Q: The target is the molecular chaperone DnaJ from Herpetosiphonaceae: MTDLRQSEEAYQVEREYKRMERELQEAKVANRELRRRLEKVQQQLNETSNAYNKTVKNMLDMIRENNELTVECERLRWYTGRYDSEQIRVETKQLPKLSPDEARAIRKAMARLHHPDIGGSIERMQLWNNLLDQIEQGH

The starting design is a 79-residue minibinder: MTIEELKEEIEELKIIIEVVERYIKVVEKAIKNLEKEGGGKEGQIRNYSTYVNEFLMAVLNDSIRILQLKREIIKLKLS

Co-folded model of the target and the binder:
Amino acid sequence: MTDLRQSEEAYQVEREYKRMERELQEAKVANRELRRRLEKVQQQLNETSNAYNKTVKNMLDMIRENNELTVECERLRWYTGRYDSEQIRVETKQLPKLSPDEARAIRKAMARLHHPDIGGSIERMQLWNNLLDQIEQGH
Amino acid sequence: MTIEELKEEIEELKIIIEVVERYIKVVEKAIKNLEKEGGGKEGQIRNYSTYVNEFLMAVLNDSIRILQLKREIIKLKLS
């Protein structure tokens, strides 16, 4: 009786140990799979975000180049005398009136856009500051 | 920067974008009025159109900044 009971208890302990070992191994595999999926999703998010940012930057660069060409064309027309000086009296530096809060918002946005750290032109930043100063003073 | 500081910068950028977008519409309406007046306004229309283009560039630039700040918040939450 005592020996048979001890053998049954040992067998049940060994069986439970093996079941727990399988469950632990299955949990380890599931954990590695979840970590791999998380890393893959993070990588895809980074790649998509980087591709989007590059596309928007390229669009900004193209718009900037178009504006620079437009300004250069106007400058060349002035030098070649194609503009009659009397017809050029149009007020070219006016904008519709701004509130002080609106002017401040535009000034901050232009300072960021033309910031030298992102390839912006100091000359463009100064031109906007002067334009906004004239608008605020000229009302 | 803390997550709260990043959120505050995002909200400021959103406000600036809204103001600039509203002003773009004001300048575009001014362009249309100049077109109705007819000849002699071509130079002013070109200048206003250049300003609108730079306002659009500013909106896009600040929109990119918002996306970068949102990405930083996600990084901080995952660390």

Where do they meet?

A: The binder's first helix lies against target residues E102 to K108 and the loop around L95 and P96. Its second helix covers a hydrophobic patch including the target's I106, M110 and W128, and runs along a long target helix. All structures and binding outcomes here are computational estimates, and none has been measured.

Q: The binder's I16 rests on the target's A105 and K108. How does I16F affect binding?

A: Very negatively, the prediction says. No reliable pose emerges, so I can only infer that the ring is too bulky to lie against this target helix.

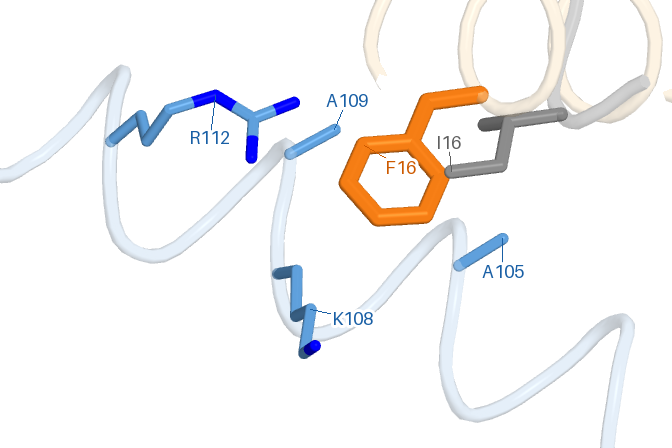
I16F beside target A105, K108, A109 and R112, with the old side chain gray, the new one orange and target residues blue. Only one of the repeated predictions is pictured each time, with dashes for its possible hydrogen bonds; the text counts only contacts that most of the models share.

Q: Does I16R, replacing the same isoleucine, damage the interface?

A: Yes, predicted binding suffers badly, with no dependable placement. Arginine would bring positive charge near the target's K108 and R112. Both substitutions suggest that this spot suits a compact hydrophobic side chain.

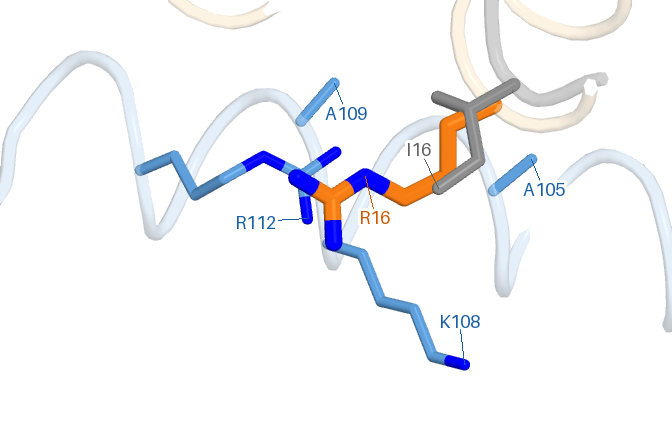
I16R laid onto the earlier pose, near target A105, K108 and R112.

Q: Binder V27 touches L95 in the target's loop. After V27Y, does the binder attach better?

A: No, it is expected to attach less well. Its position is uncertain, but tyrosine may be too large for the space beside the loop.

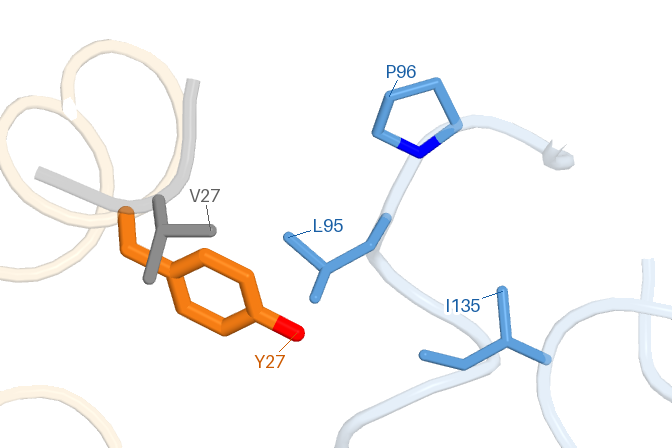
V27Y with target L95, P96 and I135.

Q: M57, on the binder's second helix, contacts target L60, I63, R64 and L113. Is the M57T variant predicted to bind more strongly?

A: No, more weakly. Threonine keeps only L113, and the pose shifts. Binder Y23 and E54 gain some packing, while V27 and N61 lose theirs. Threonine is probably too short to span the target helices as methionine does.

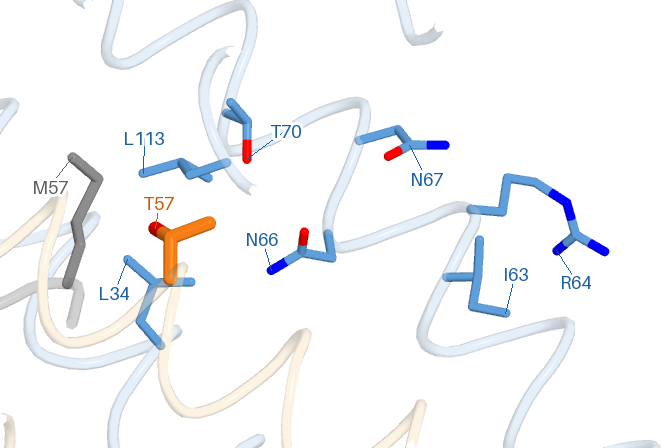
M57T among target residues including I63, R64 and L113.

Q: Binder Q44 only grazes target V90 and E91. How does Q44Y compare in affinity with the working design, which is still the starting sequence?

A: It falls far short in the prediction, without a clear binding arrangement. Such light original contacts don't explain so large a loss.

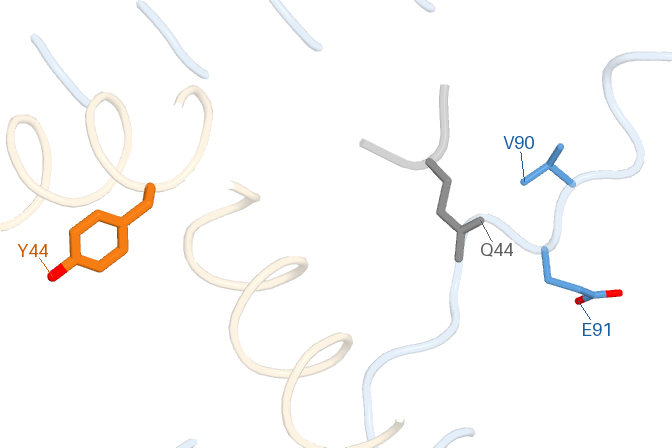
Q44Y overlaid on the earlier pose, beside target V90 and E91.

Q: Binder Y23 hydrogen-bonds to the backbone of target P96 and leans on L98 and I106, while binder N47 has no steady partner. How is binding affected by Y23E/N47S?

A: Predicted binding drops sharply, and the pose is unresolved. Trading a ring for a charge on a hydrophobic surface is a plausible cause, though neither substitution is tested alone.

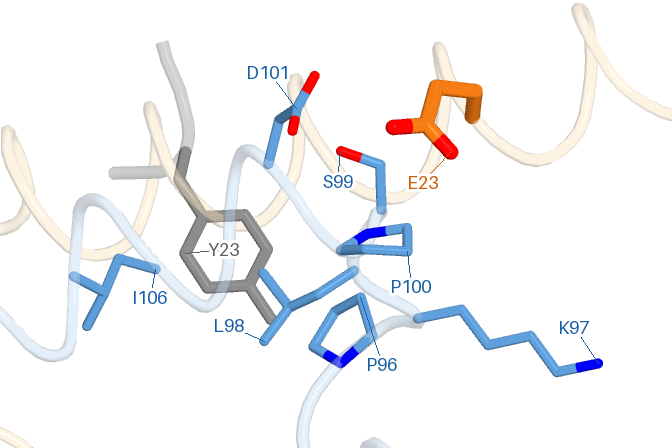
Y23E placed on the earlier pose, near target P96, L98 and I106.

Q: M57Y/A58W replaces the bridging methionine and the binder alanine that sits on target A109. Does it harm the interface?

A: Yes, binding is expected to suffer greatly, and no convincing complex forms. Two large neighboring rings may hold the helices apart, but their effects can't be separated.

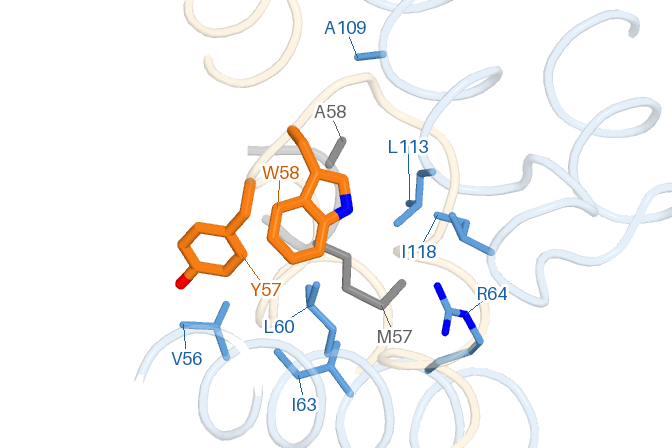
M57Y/A58W laid onto the earlier pose, with target L60, I63, A109 and L113.

Q: Binder F55 nestles against target I106, M110 and W128. With N47G/F55I, which also replaces the unpartnered asparagine, does the binder attach better?

A: No, it is modelled as attaching far less well, with no settled pose. Isoleucine may fit the patch poorly, glycine may destabilize the helix, or both.

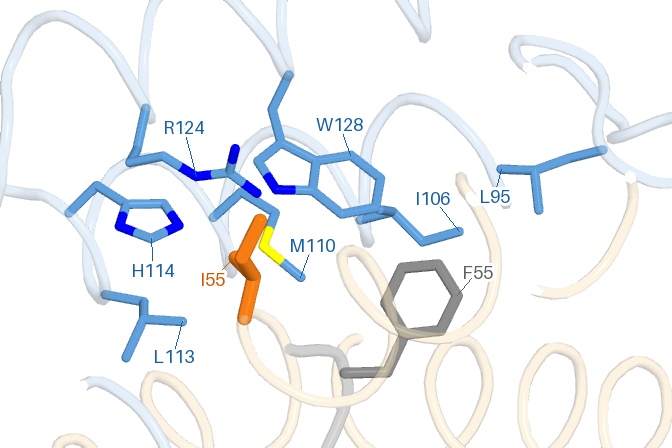
F55I superimposed on the earlier pose, with target I106, M110 and W128.

Q: Binder E12 forms a salt bridge with target K108. Is E12K predicted to bind more strongly?

A: No, much more weakly. The new contacts are uncertain, but reversing the charge presumably turns attraction into repulsion.

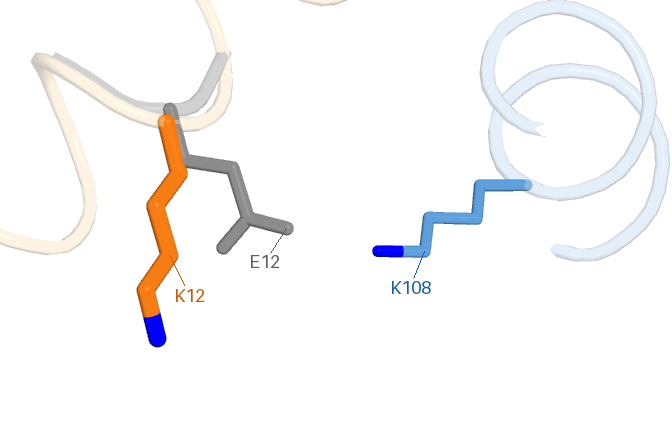
E12K laid onto the earlier pose, beside target K108.

Q: Binder R71 hydrogen-bonds to target N50. How does R71L compare with the working design?

A: Its computed affinity is far lower, and it can't be placed reliably. Leucine's side chain cannot make that hydrogen bond, although this alone may not account for the size of the drop.

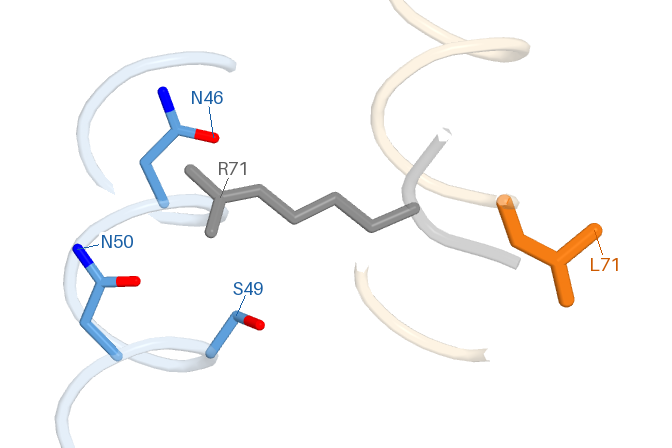
R71L overlaid on the earlier pose, near target N46, S49 and N50.

Q: Q44K/D62L changes the binder glutamine by the loop and the aspartate that forms a salt bridge with target R112. What happens to binding?

A: It is predicted to weaken greatly, leaving no trustworthy pose. Losing the salt bridge is a likely contributor, but the added lysine could matter too.

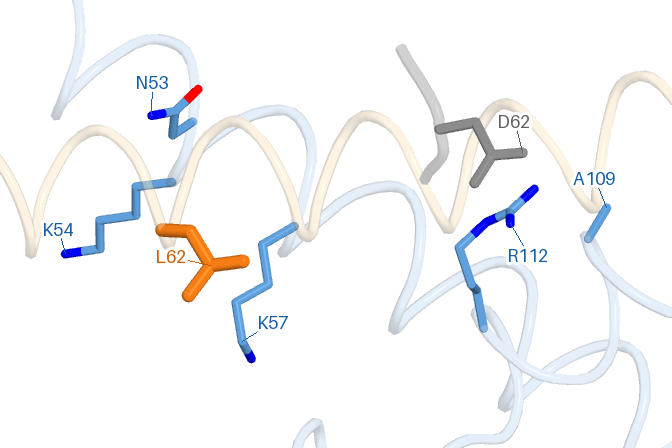
D62L placed on the earlier pose, with target K54, K57 and R112.

Q: Does A58V alone, at the binder's contact with target A109, damage the interface?

A: Yes, severely in the prediction, and the binder finds no definite seat. Valine is only modestly larger than alanine, which suggests that the helices leave very little room here.

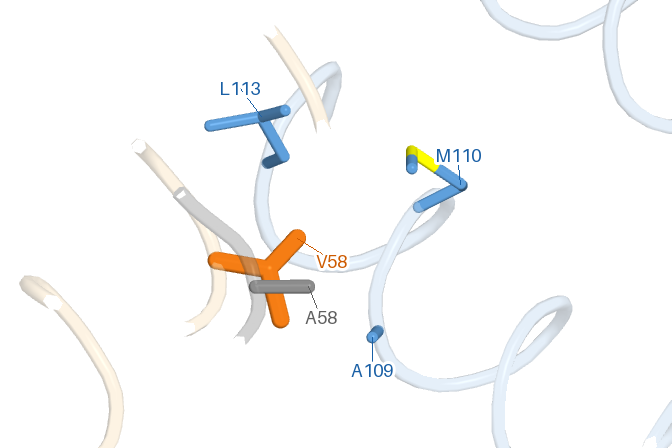
A58V with target A109, M110 and L113.

Q: D62Y replaces only the binder's partner for target R112. Does that variant attach better?

A: No, it is expected to attach much less well. There is no firm pose to inspect, but a bulky neutral ring probably can't stand in for the charge pair.

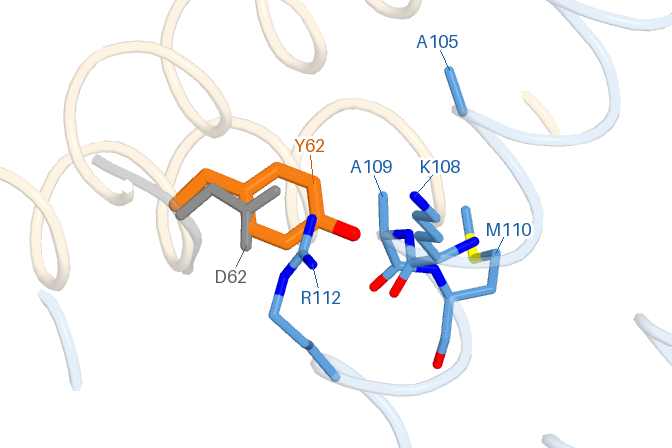
D62Y superimposed on the earlier pose, near target K108, A109 and R112.

Q: F55L replaces the binder ring lying on target I106, M110 and W128. Is it predicted to bind more strongly?

A: Yes, it is, and it becomes the working design. Leucine keeps M110 and W128 but gives up I106. The contacts alone don't explain the gain; perhaps the smaller side chain lets the helix settle more comfortably.

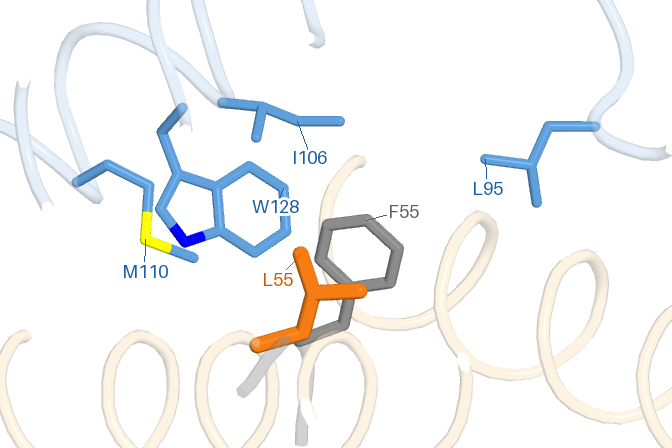
F55L with target L95, I106, M110 and W128.

Q: L55V shortens that leucine on target M110 and W128. How does it compare with the new working design?

A: It falls far short in predicted affinity, and its placement is unclear. Valine may not reach the patch. Like isoleucine in the earlier double variant, it also branches next to the backbone, which suits a helix less well.

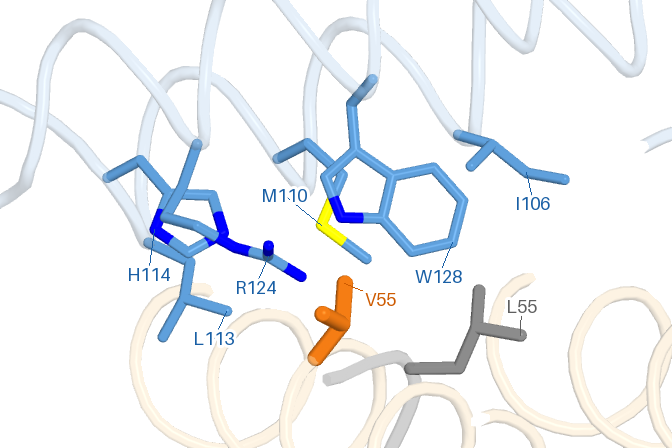
L55V laid onto the earlier pose, near target M110, L113 and W128.

Q: Binder T50 just brushes target N67, T70 and R124. How does T50Q affect binding?

A: Positively, by the prediction, so it joins F55L in the working design. Glutamine itself only skims R124. Elsewhere, binder Y51 gains a hydrogen bond to the backbone of target E91, and binder V20 loses contact with target I106. The benefit may be indirect, through a small repositioning or glutamine's greater preference for helices.

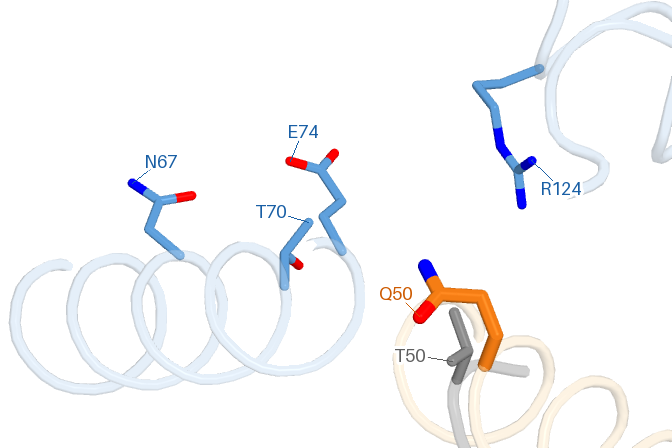
T50Q with target N67, T70, E74 and R124.

Q: Does D62H, at the binder's salt bridge to target R112, hurt the interface?

A: Yes, computed binding suffers heavily, with no credible pose. Histidine, like leucine and tyrosine, lacks the negative charge that seems to matter here.

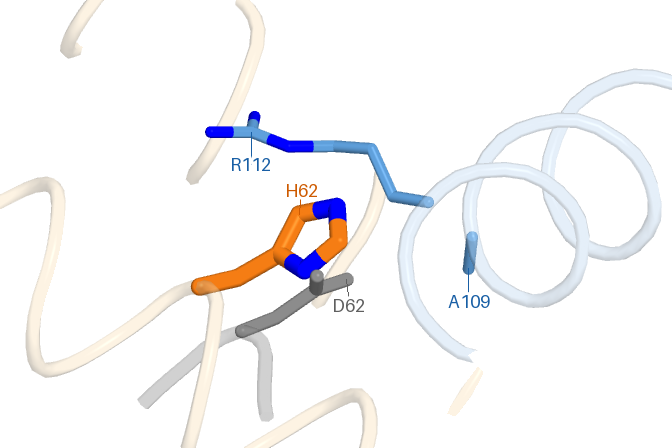
D62H beside target A109 and R112.

Q: In the working design, binder Y23 now touches target L98, I106 and I135, and binder L60 touches target M59. After Y23F/L60Y, does the binder attach better?

A: Yes, it is predicted to attach better, and both substitutions are kept. F23 holds the same hydrophobic partners, while Y60 spreads across target T55, N58, M59 and M62. Binder V20 regains target I106, binder R46 meets target L76 and moves away from the like-charged R77, and binder Q50 hydrogen-bonds to target N66. Binder V27 and Y51 lose target L95. The broader packing of Y60 could explain the gain, but neither substitution is isolated.

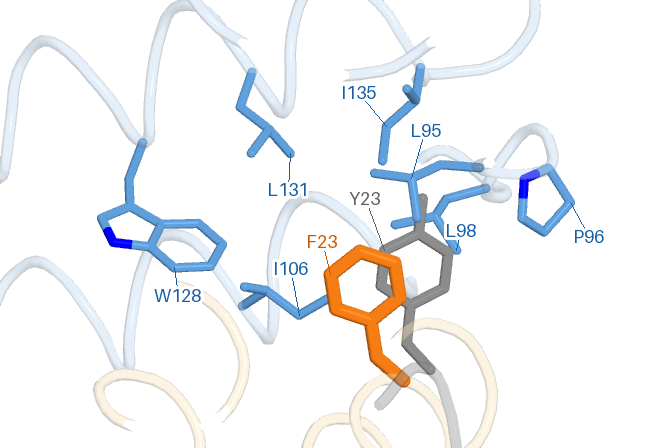
Y23F among target residues including L98, I106 and I135.

Q: Which design comes out best overall?

A: The one carrying Y23F/T50Q/F55L/L60Y, which has a confidently modelled interface and is predicted to bind far better than the start: MTIEELKEEIEELKIIIEVVERFIKVVEKAIKNLEKEGGGKEGQIRNYSQYVNELLMAVYNDSIRILQLKREIIKLKLS

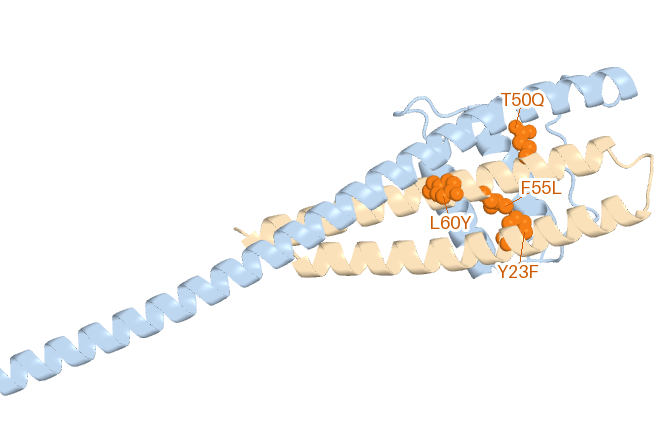
The whole final complex, with the target pale blue, the binder pale orange and side chains that differ from the start as orange spheres.

Q: What does this target want from a binder?

A: The predictions favor hydrophobic side chains of closely matched size at the center. That means binder I16 against target A105 and K108, leucine at 55 against M110 and W128, and a small alanine at 58 against A109. A long methionine at 57 links the target's I63 and L113. Rings suit binder positions 23 and 60, facing target L98 and I106 and the surface around M59 respectively, though F23 and Y60 are supported only as a pair.

Around that center, they favor acidic residues at binder positions 12 and 62, opposite target K108 and R112, and glutamine over threonine at 50. Binder E54 hydrogen-bonds to target H114 and W128 and pairs with R124 in both the starting and final models, but no variant tests it.

They disfavor removing or reversing the charges at 12 and 62, adding bulk at 16, 27 or 58, and putting short branched residues at 55 or 57. They also favor keeping binder Q44 and R71, although the contacts say little about why, and R71 has no steady partner in the final model.